Side-chain changes in a nanobody against ribosome-binding factor A

The target was bacterial ribosome-binding factor A: MAKIRTGRVGEQIKKELSLLIQTELKDPRIGFITVTGVDVTNDLSQAKVYLSVLGDEEQKTSSLKALDKANGYLRSELGKRIRLRHIPELIFKIDESIAYGSRIEKLLSDIDKDEK

The starting binder was a nanobody (VHH) of 119 residues: QVKLQESGGGLVQPGGSLRLSCASSVPLSSFNQMGWYRQAPGKQRELVAGIRGRDNTSYADSVKGRFTISRDDAKNTVFLQMNSLTTEDTAVYYCNALLVADREIYDYWGQGTQVTVSS

Predicted structure:
Amino acid sequence: MAKIRTGRVGEQIKKELSLLIQTELKDPRIGFITVTGVDVTNDLSQAKVYLSVLGDEEQKTSSLKALDKANGYLRSELGKRIRLRHIPELIFKIDESIAYGSRIEKLLSDIDKDEK
Amino acid sequence: QVKLQESGGGLVQPGGSLRLSCASSVPLSSFNQMGWYRQAPGKQRELVAGIRGRDNTSYADSVKGRFTISRDDAKNTVFLQMNSLTTEDTAVYYCNALLVADREIYDYWGQGTQVTVSS
Repeated sequence: MAKIRTGRVGEQIKKELSLLIQTELKDPRIGFITVTGVDVTNDLSQAKVYLSVLGDEEQKTSSLKALDKANGYLRSELGKRIRLRHIPELIFKIDESIAYGSRIEKLLSDIDKDEK
Repeated sequence: QVKLQESGGGLVQPGGSLRLSCASSVPLSSFNQMGWYRQAPGKQRELVAGIRGRDNTSYADSVKGRFTISRDDAKNTVFLQMNSLTTEDTAVYYCNALLVADREIYDYWGQGTQVTVSS
């Protein structure tokens, strides 16, 4: 029961955050960003927001800082859009699966070149 | 109805250059994000260059310094200038644009254009 409810909350947050990031955040440090997933804790106290961020490490860090600075604004806007008693704290993270996948693709490419 | 159409792909030798174009049937100001993706055989499609809003550009590490995304609003066209090409850049390149309307996010894709870097 709690798993199902937190999964639906995660999907709602993902949709509404994606809309907010695309339409309301004008900070130029927020570059090309996609919300790839949202995991909400069972007690609904925290939401881990996974992001795919285009750019080098400096741009990724700058984008995360800008999102963290906007955290209170984003939570306030989510409260207007999602029917929850308390909006979870937002914790922004780079999507490790995308970073890992890109690294694995590079390693596999190197192996293929060596075998040619 | 939004349509994106790529052109400018082809065969080029390593070290060469190509300029891809993506013509839009609507003003570019309609889009929240625009970008170029590529997909090599057997690999996942990857984002290589993007514009957020009017002029906020970003690049994947693998192409930074070699590729330049740009836009010409009068021609409703997005460009990808590709310099210093290597065989690793061989892929189908896709133009993508993202539009937010009526609380929904819409993705538009072109048909793709083949870029082959071969000696």

All structures and binding changes here were predicted by computation, and none was observed. Residues are numbered sequentially along each chain, not by an antibody scheme.

The site comprised a helical stretch of the target from K15 to T23, the following loop through F32, and a neighbouring patch around L54 and D56. The binder's CDR3 lay along the helix, CDR1 met the target's Q22, and CDR2 and the framework covered the loop and the patch. Each trial made one change to the best design so far, called the reference.

Trial 1. The R52Y variant, set against the reference, was predicted to be a far weaker binder. In CDR2, R52 had hydrogen-bonded to the backbone of the target's I21, L25 and I30 and rested against I30 and G31. With tyrosine, no reliable pose emerged. Arginine can donate hydrogen bonds to several backbone carbonyls at once, which a rigid ring with one hydroxyl probably could not match.

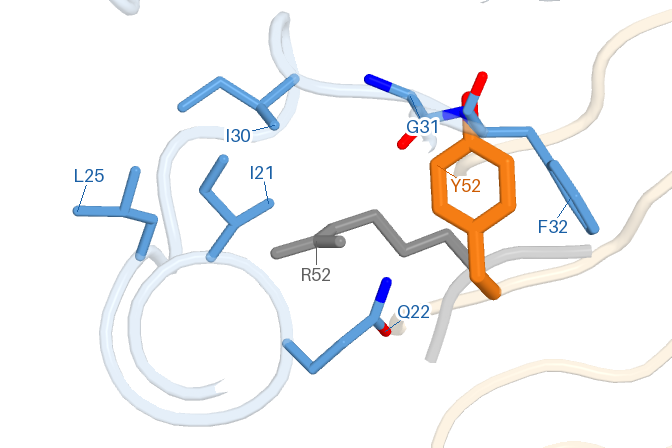
R52Y overlaid on the earlier pose near target I21, L25 and I30, with the old side chain gray, the new one orange and target residues blue. Throughout, dashed lines are the polar contacts of just the one model drawn; some don't hold up in repeat predictions, and the text doesn't count them.

Trial 2. With N96Q in CDR3, modelled binding rose. N96 had made no consistent contact, whereas glutamine, the same amide on a longer stem, just reached the target's F32. The extra reach may have helped, though so light a touch is a thin explanation. N96Q was carried forward.

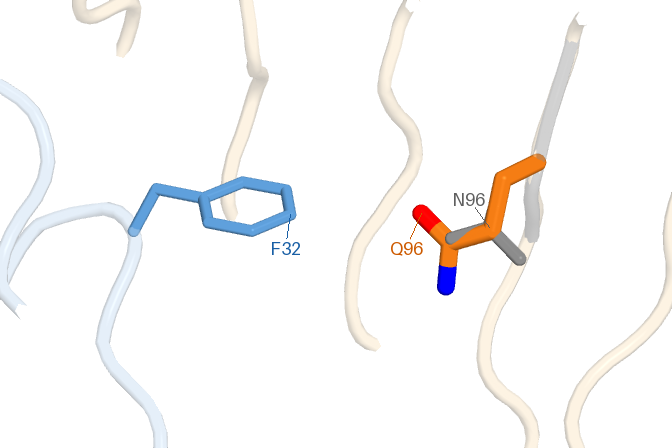
N96Q beside target F32, with the old binder overlaid on the new pose.

Trial 3. The D107N variant was expected to bind the target far worse. D107, in CDR3, had no lasting contact with the target. Asparagine grazed the target's I111, while the binder's R52 lost its hydrogen bond to the target's I30 backbone. The acid may have supported the interface indirectly, perhaps by shaping CDR3.

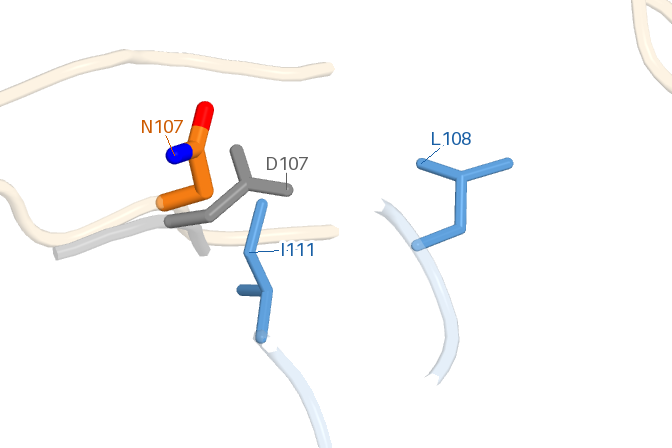
D107N with target L108 and I111.

Trial 4. S58Y gave a much weaker predicted binder than the reference. The small CDR2 serine had sat against the target's L54, and the tyrosine variant had no dependable pose. There was probably too little room for a ring.

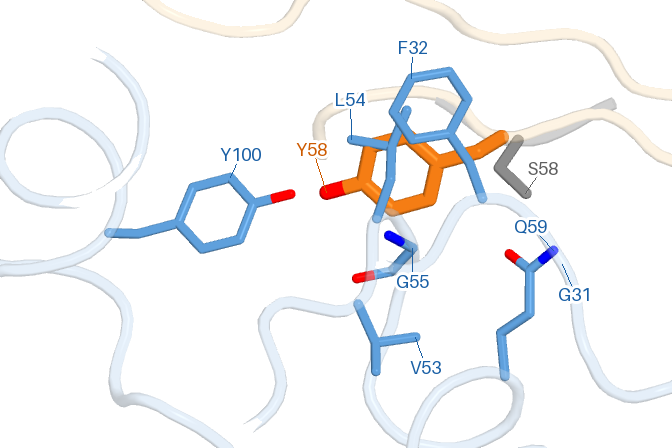
S58Y overlaid on the earlier pose near target F32, L54 and Q59.

Trial 5. On changing Q33 to E in CDR1, computed binding dropped sharply. In the reference, Q33 lay against the target's Q22 and F32 and hydrogen-bonded to Q22 and the I33 backbone. The variant could not be placed with confidence. Glutamate keeps the shape but cannot donate a hydrogen bond, and its charge is costly to bury, so either difference could have been responsible.

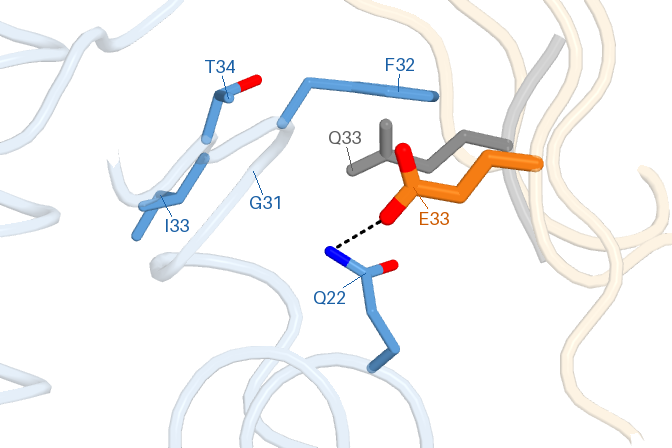
Q33E with target Q22, F32 and I33.

Trial 6. The Y59S variant was predicted to bind better. At this CDR2 position, tyrosine and serine alike only brushed the target's L54, G55 and D56, so the contacts did not explain the gain. Y59S joined N96Q in the reference.

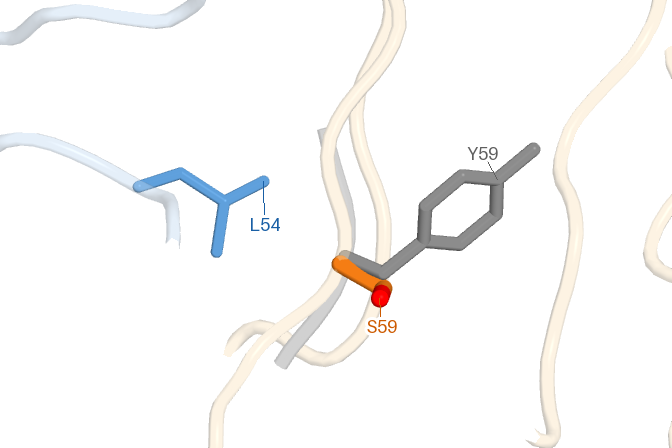
Y59S near target L54.

Trial 7. Against that reference, N56A in CDR2 was a weaker binder in the model. N56 had hydrogen-bonded to the backbone of the target's P28 and I30. Alanine merely leaned on P28, and the binder's R52 also lost its bond to I30. This suggested that the asparagine both held the target loop and steadied the nearby arginine.

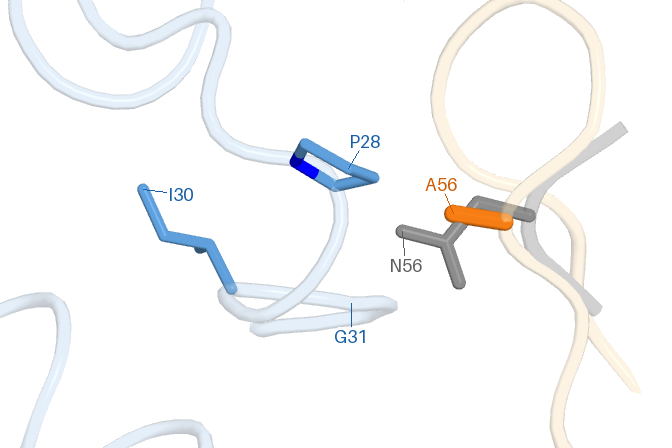
N56A with target P28, I30 and G31.

Trial 8. With N32F in CDR1, predicted binding fell steeply. N32 had hydrogen-bonded to the backbone of the target's Q22, and no credible pose was found with phenylalanine. The ring removed the polar group and added bulk, and either might have unsettled the contact with the helix.

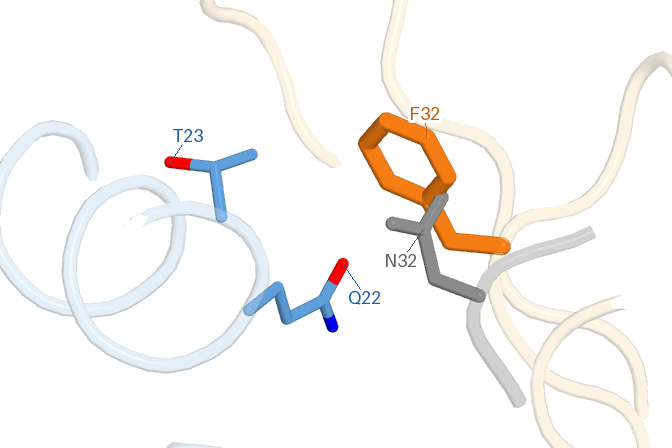
N32F with target Q22 and T23.

Trial 9. The I51S variant was expected to bind the target better. Both side chains at this CDR2 position made only glancing contact with the target's F32, which left the gain unexplained. Position 51 usually faces into a nanobody's fold, so a shift in how CDR2 sat was one possibility. I51S was kept as well.

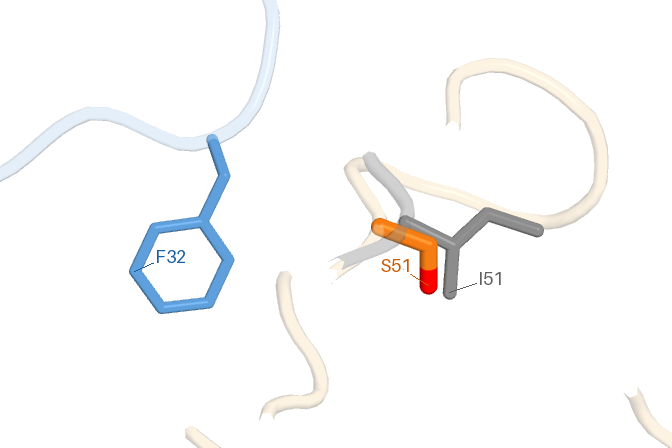
I51S near target F32.

Trial 10. R52T, compared with the new reference, was a far weaker predicted binder. Arginine's hydrogen bonds to the backbone of the target's I21, L25 and I30 gave way to a complex with no settled pose. Since both small threonine and large tyrosine had fared badly, the position seemed to need arginine's combination of reach, charge and hydrogen-bond donors.

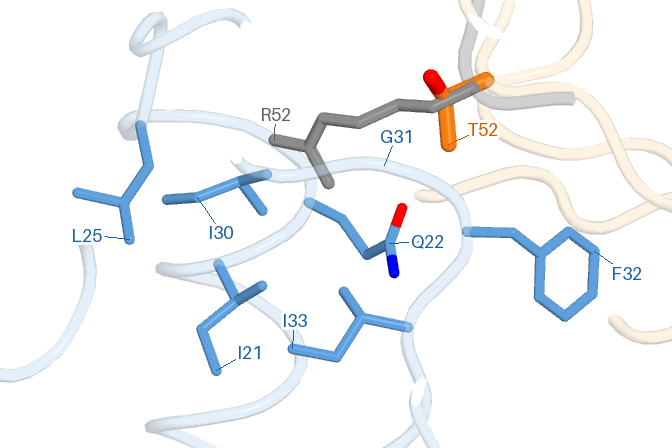
R52T overlaid on the earlier pose near target I21, L25 and I30.

Trial 11. With S59F in CDR2, modelled binding held about steady. Phenylalanine skimmed the target's L54 and G55, as serine had, and the binder's D61 no longer lay close to the like-charged target E57. Because a ring was tolerated here, the earlier gain from Y59S was hard to attribute to size alone. The reference kept serine.

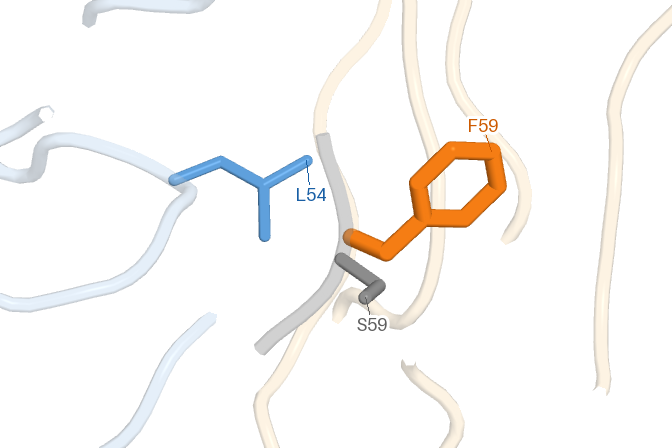
S59F near target L54.

Trial 12. The L99M variant was predicted to bind about the same. Neither hydrophobic side chain at this CDR3 position made steady contact with the target, so there was probably little to gain or lose. Leucine stayed.

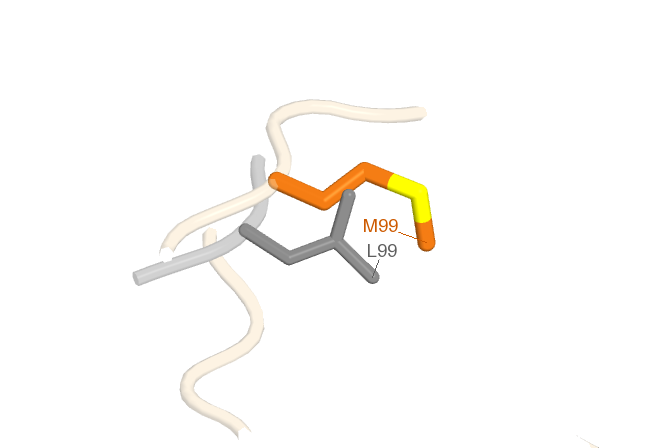
L99M, with no target residue close enough to be drawn.

Trial 13. N56T was a weaker computed binder than the reference. Asparagine's hydrogen bonds to the backbone of the target's P28 and I30 were replaced by faint contact with P28, I30 and G31. Together with N56A, this implied that the amide's reach and geometry mattered, and that a short polar side chain was no substitute.

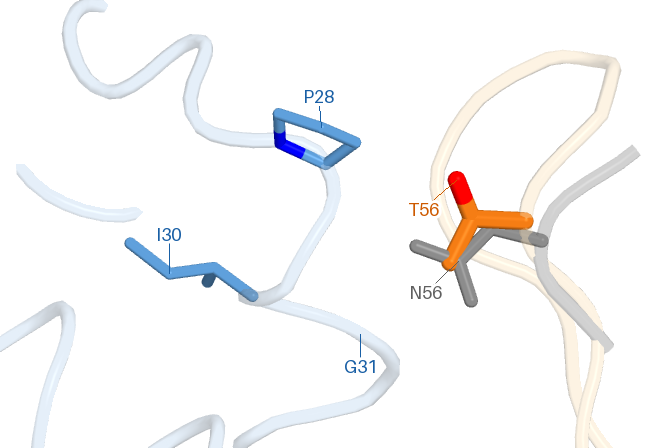
N56T with target P28, I30 and G31.

Trial 14. On changing G50 to Y in CDR2, binding dropped heavily in the model. Glycine had lightly touched the target's F32 and L54, and the variant had no trustworthy pose. What looked like a spot for more hydrophobic packing may have been space those target side chains already needed.

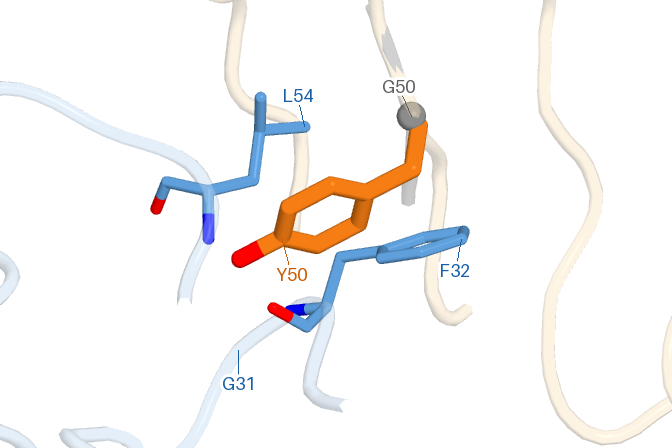
G50Y overlaid on the earlier pose near target G31, F32 and L54.

Trial 15. The G50L variant was expected to bind far worse. Glycine's light contact with the target's F32 and L54 again gave way to an uncertain pose. Leucine is smaller than tyrosine and normally suits such neighbours, which strengthened the inference that room was the limit.

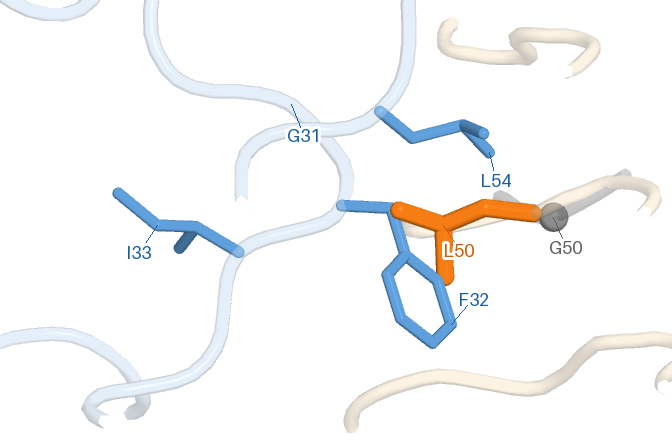
G50L overlaid on the earlier pose near target F32, I33 and L54.

Trial 16. D107R in CDR3 gave a much weaker predicted binder than the reference. The aspartate had no steady target contact, yet with arginine no convincing pose remained. Both D107N and D107R removed a negative charge, so that charge probably mattered, although the contacts did not show how.

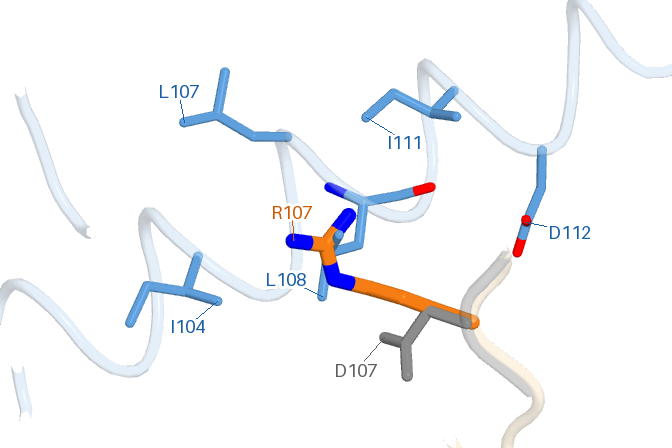
D107R overlaid on the earlier pose near target L108, I111 and D112.

Trial 17. With T57S in CDR2, computed binding dropped. Either residue only grazed the target's Q59, so the contacts offered no explanation. Threonine's branched side chain favors extended backbone and may have steadied this part of the binder. The reference was unchanged.

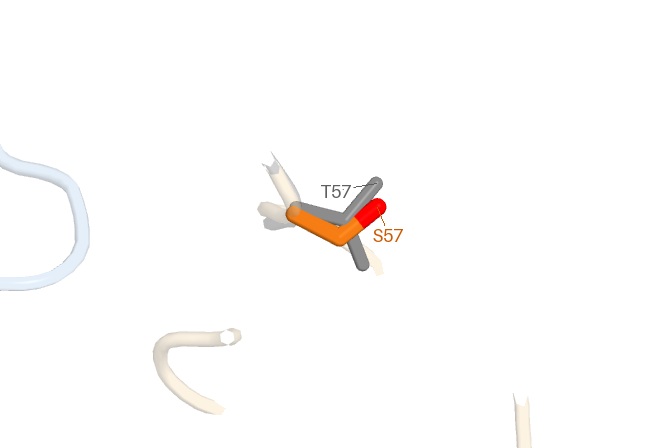
T57S, with no target residue close enough to be drawn.

The best design overall was the one from trial 9, carrying I51S, Y59S and N96Q: QVKLQESGGGLVQPGGSLRLSCASSVPLSSFNQMGWYRQAPGKQRELVAGSRGRDNTSSADSVKGRFTISRDDAKNTVFLQMNSLTTEDTAVYYCQALLVADREIYDYWGQGTQVTVSS

It was predicted to bind far better than the start, with a confidently modelled interface. It had gained hydrogen bonds from binder Q33 to the target's I33 backbone and from binder S58 to target Q59, along with packing of binder Q44 on target A99 and binder V100 on target L19. The starting salt bridge between binder K64 and target D56 was absent.

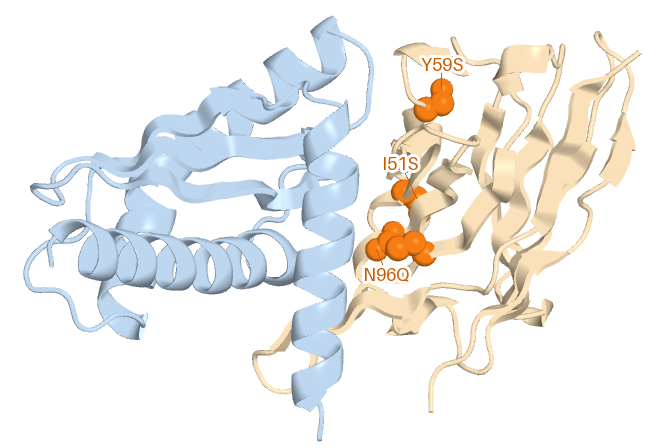
The final complex, with the target pale blue, the binder pale orange and the side chains that differ from the start as orange spheres.

For this target, the predictions favored polar side chains that hydrogen-bond to its backbone: the binder's R52 and N56 at the loop, N32 at target Q22, and a neutral Q33 between target Q22 and I33. Over the target's F32 and L54, they favored glycine at binder position 50 and a small residue at 58. At the margins, they preferred S51, T57 and Q96, and either serine or phenylalanine over tyrosine at 59.

The modelled interface also rested on binder positions that were never varied. Hydrophobic L47 covered the target's F32 and L54, and L98, V100 and I105 lined its helix, where R103 and E104 formed salt bridges with target E16 and K15. The predictions argued against adding bulk at binder positions 32, 50 or 58, putting an acid at 33, replacing R52 or N56, and removing the charge of D107, even though that residue made no steady contact with the target.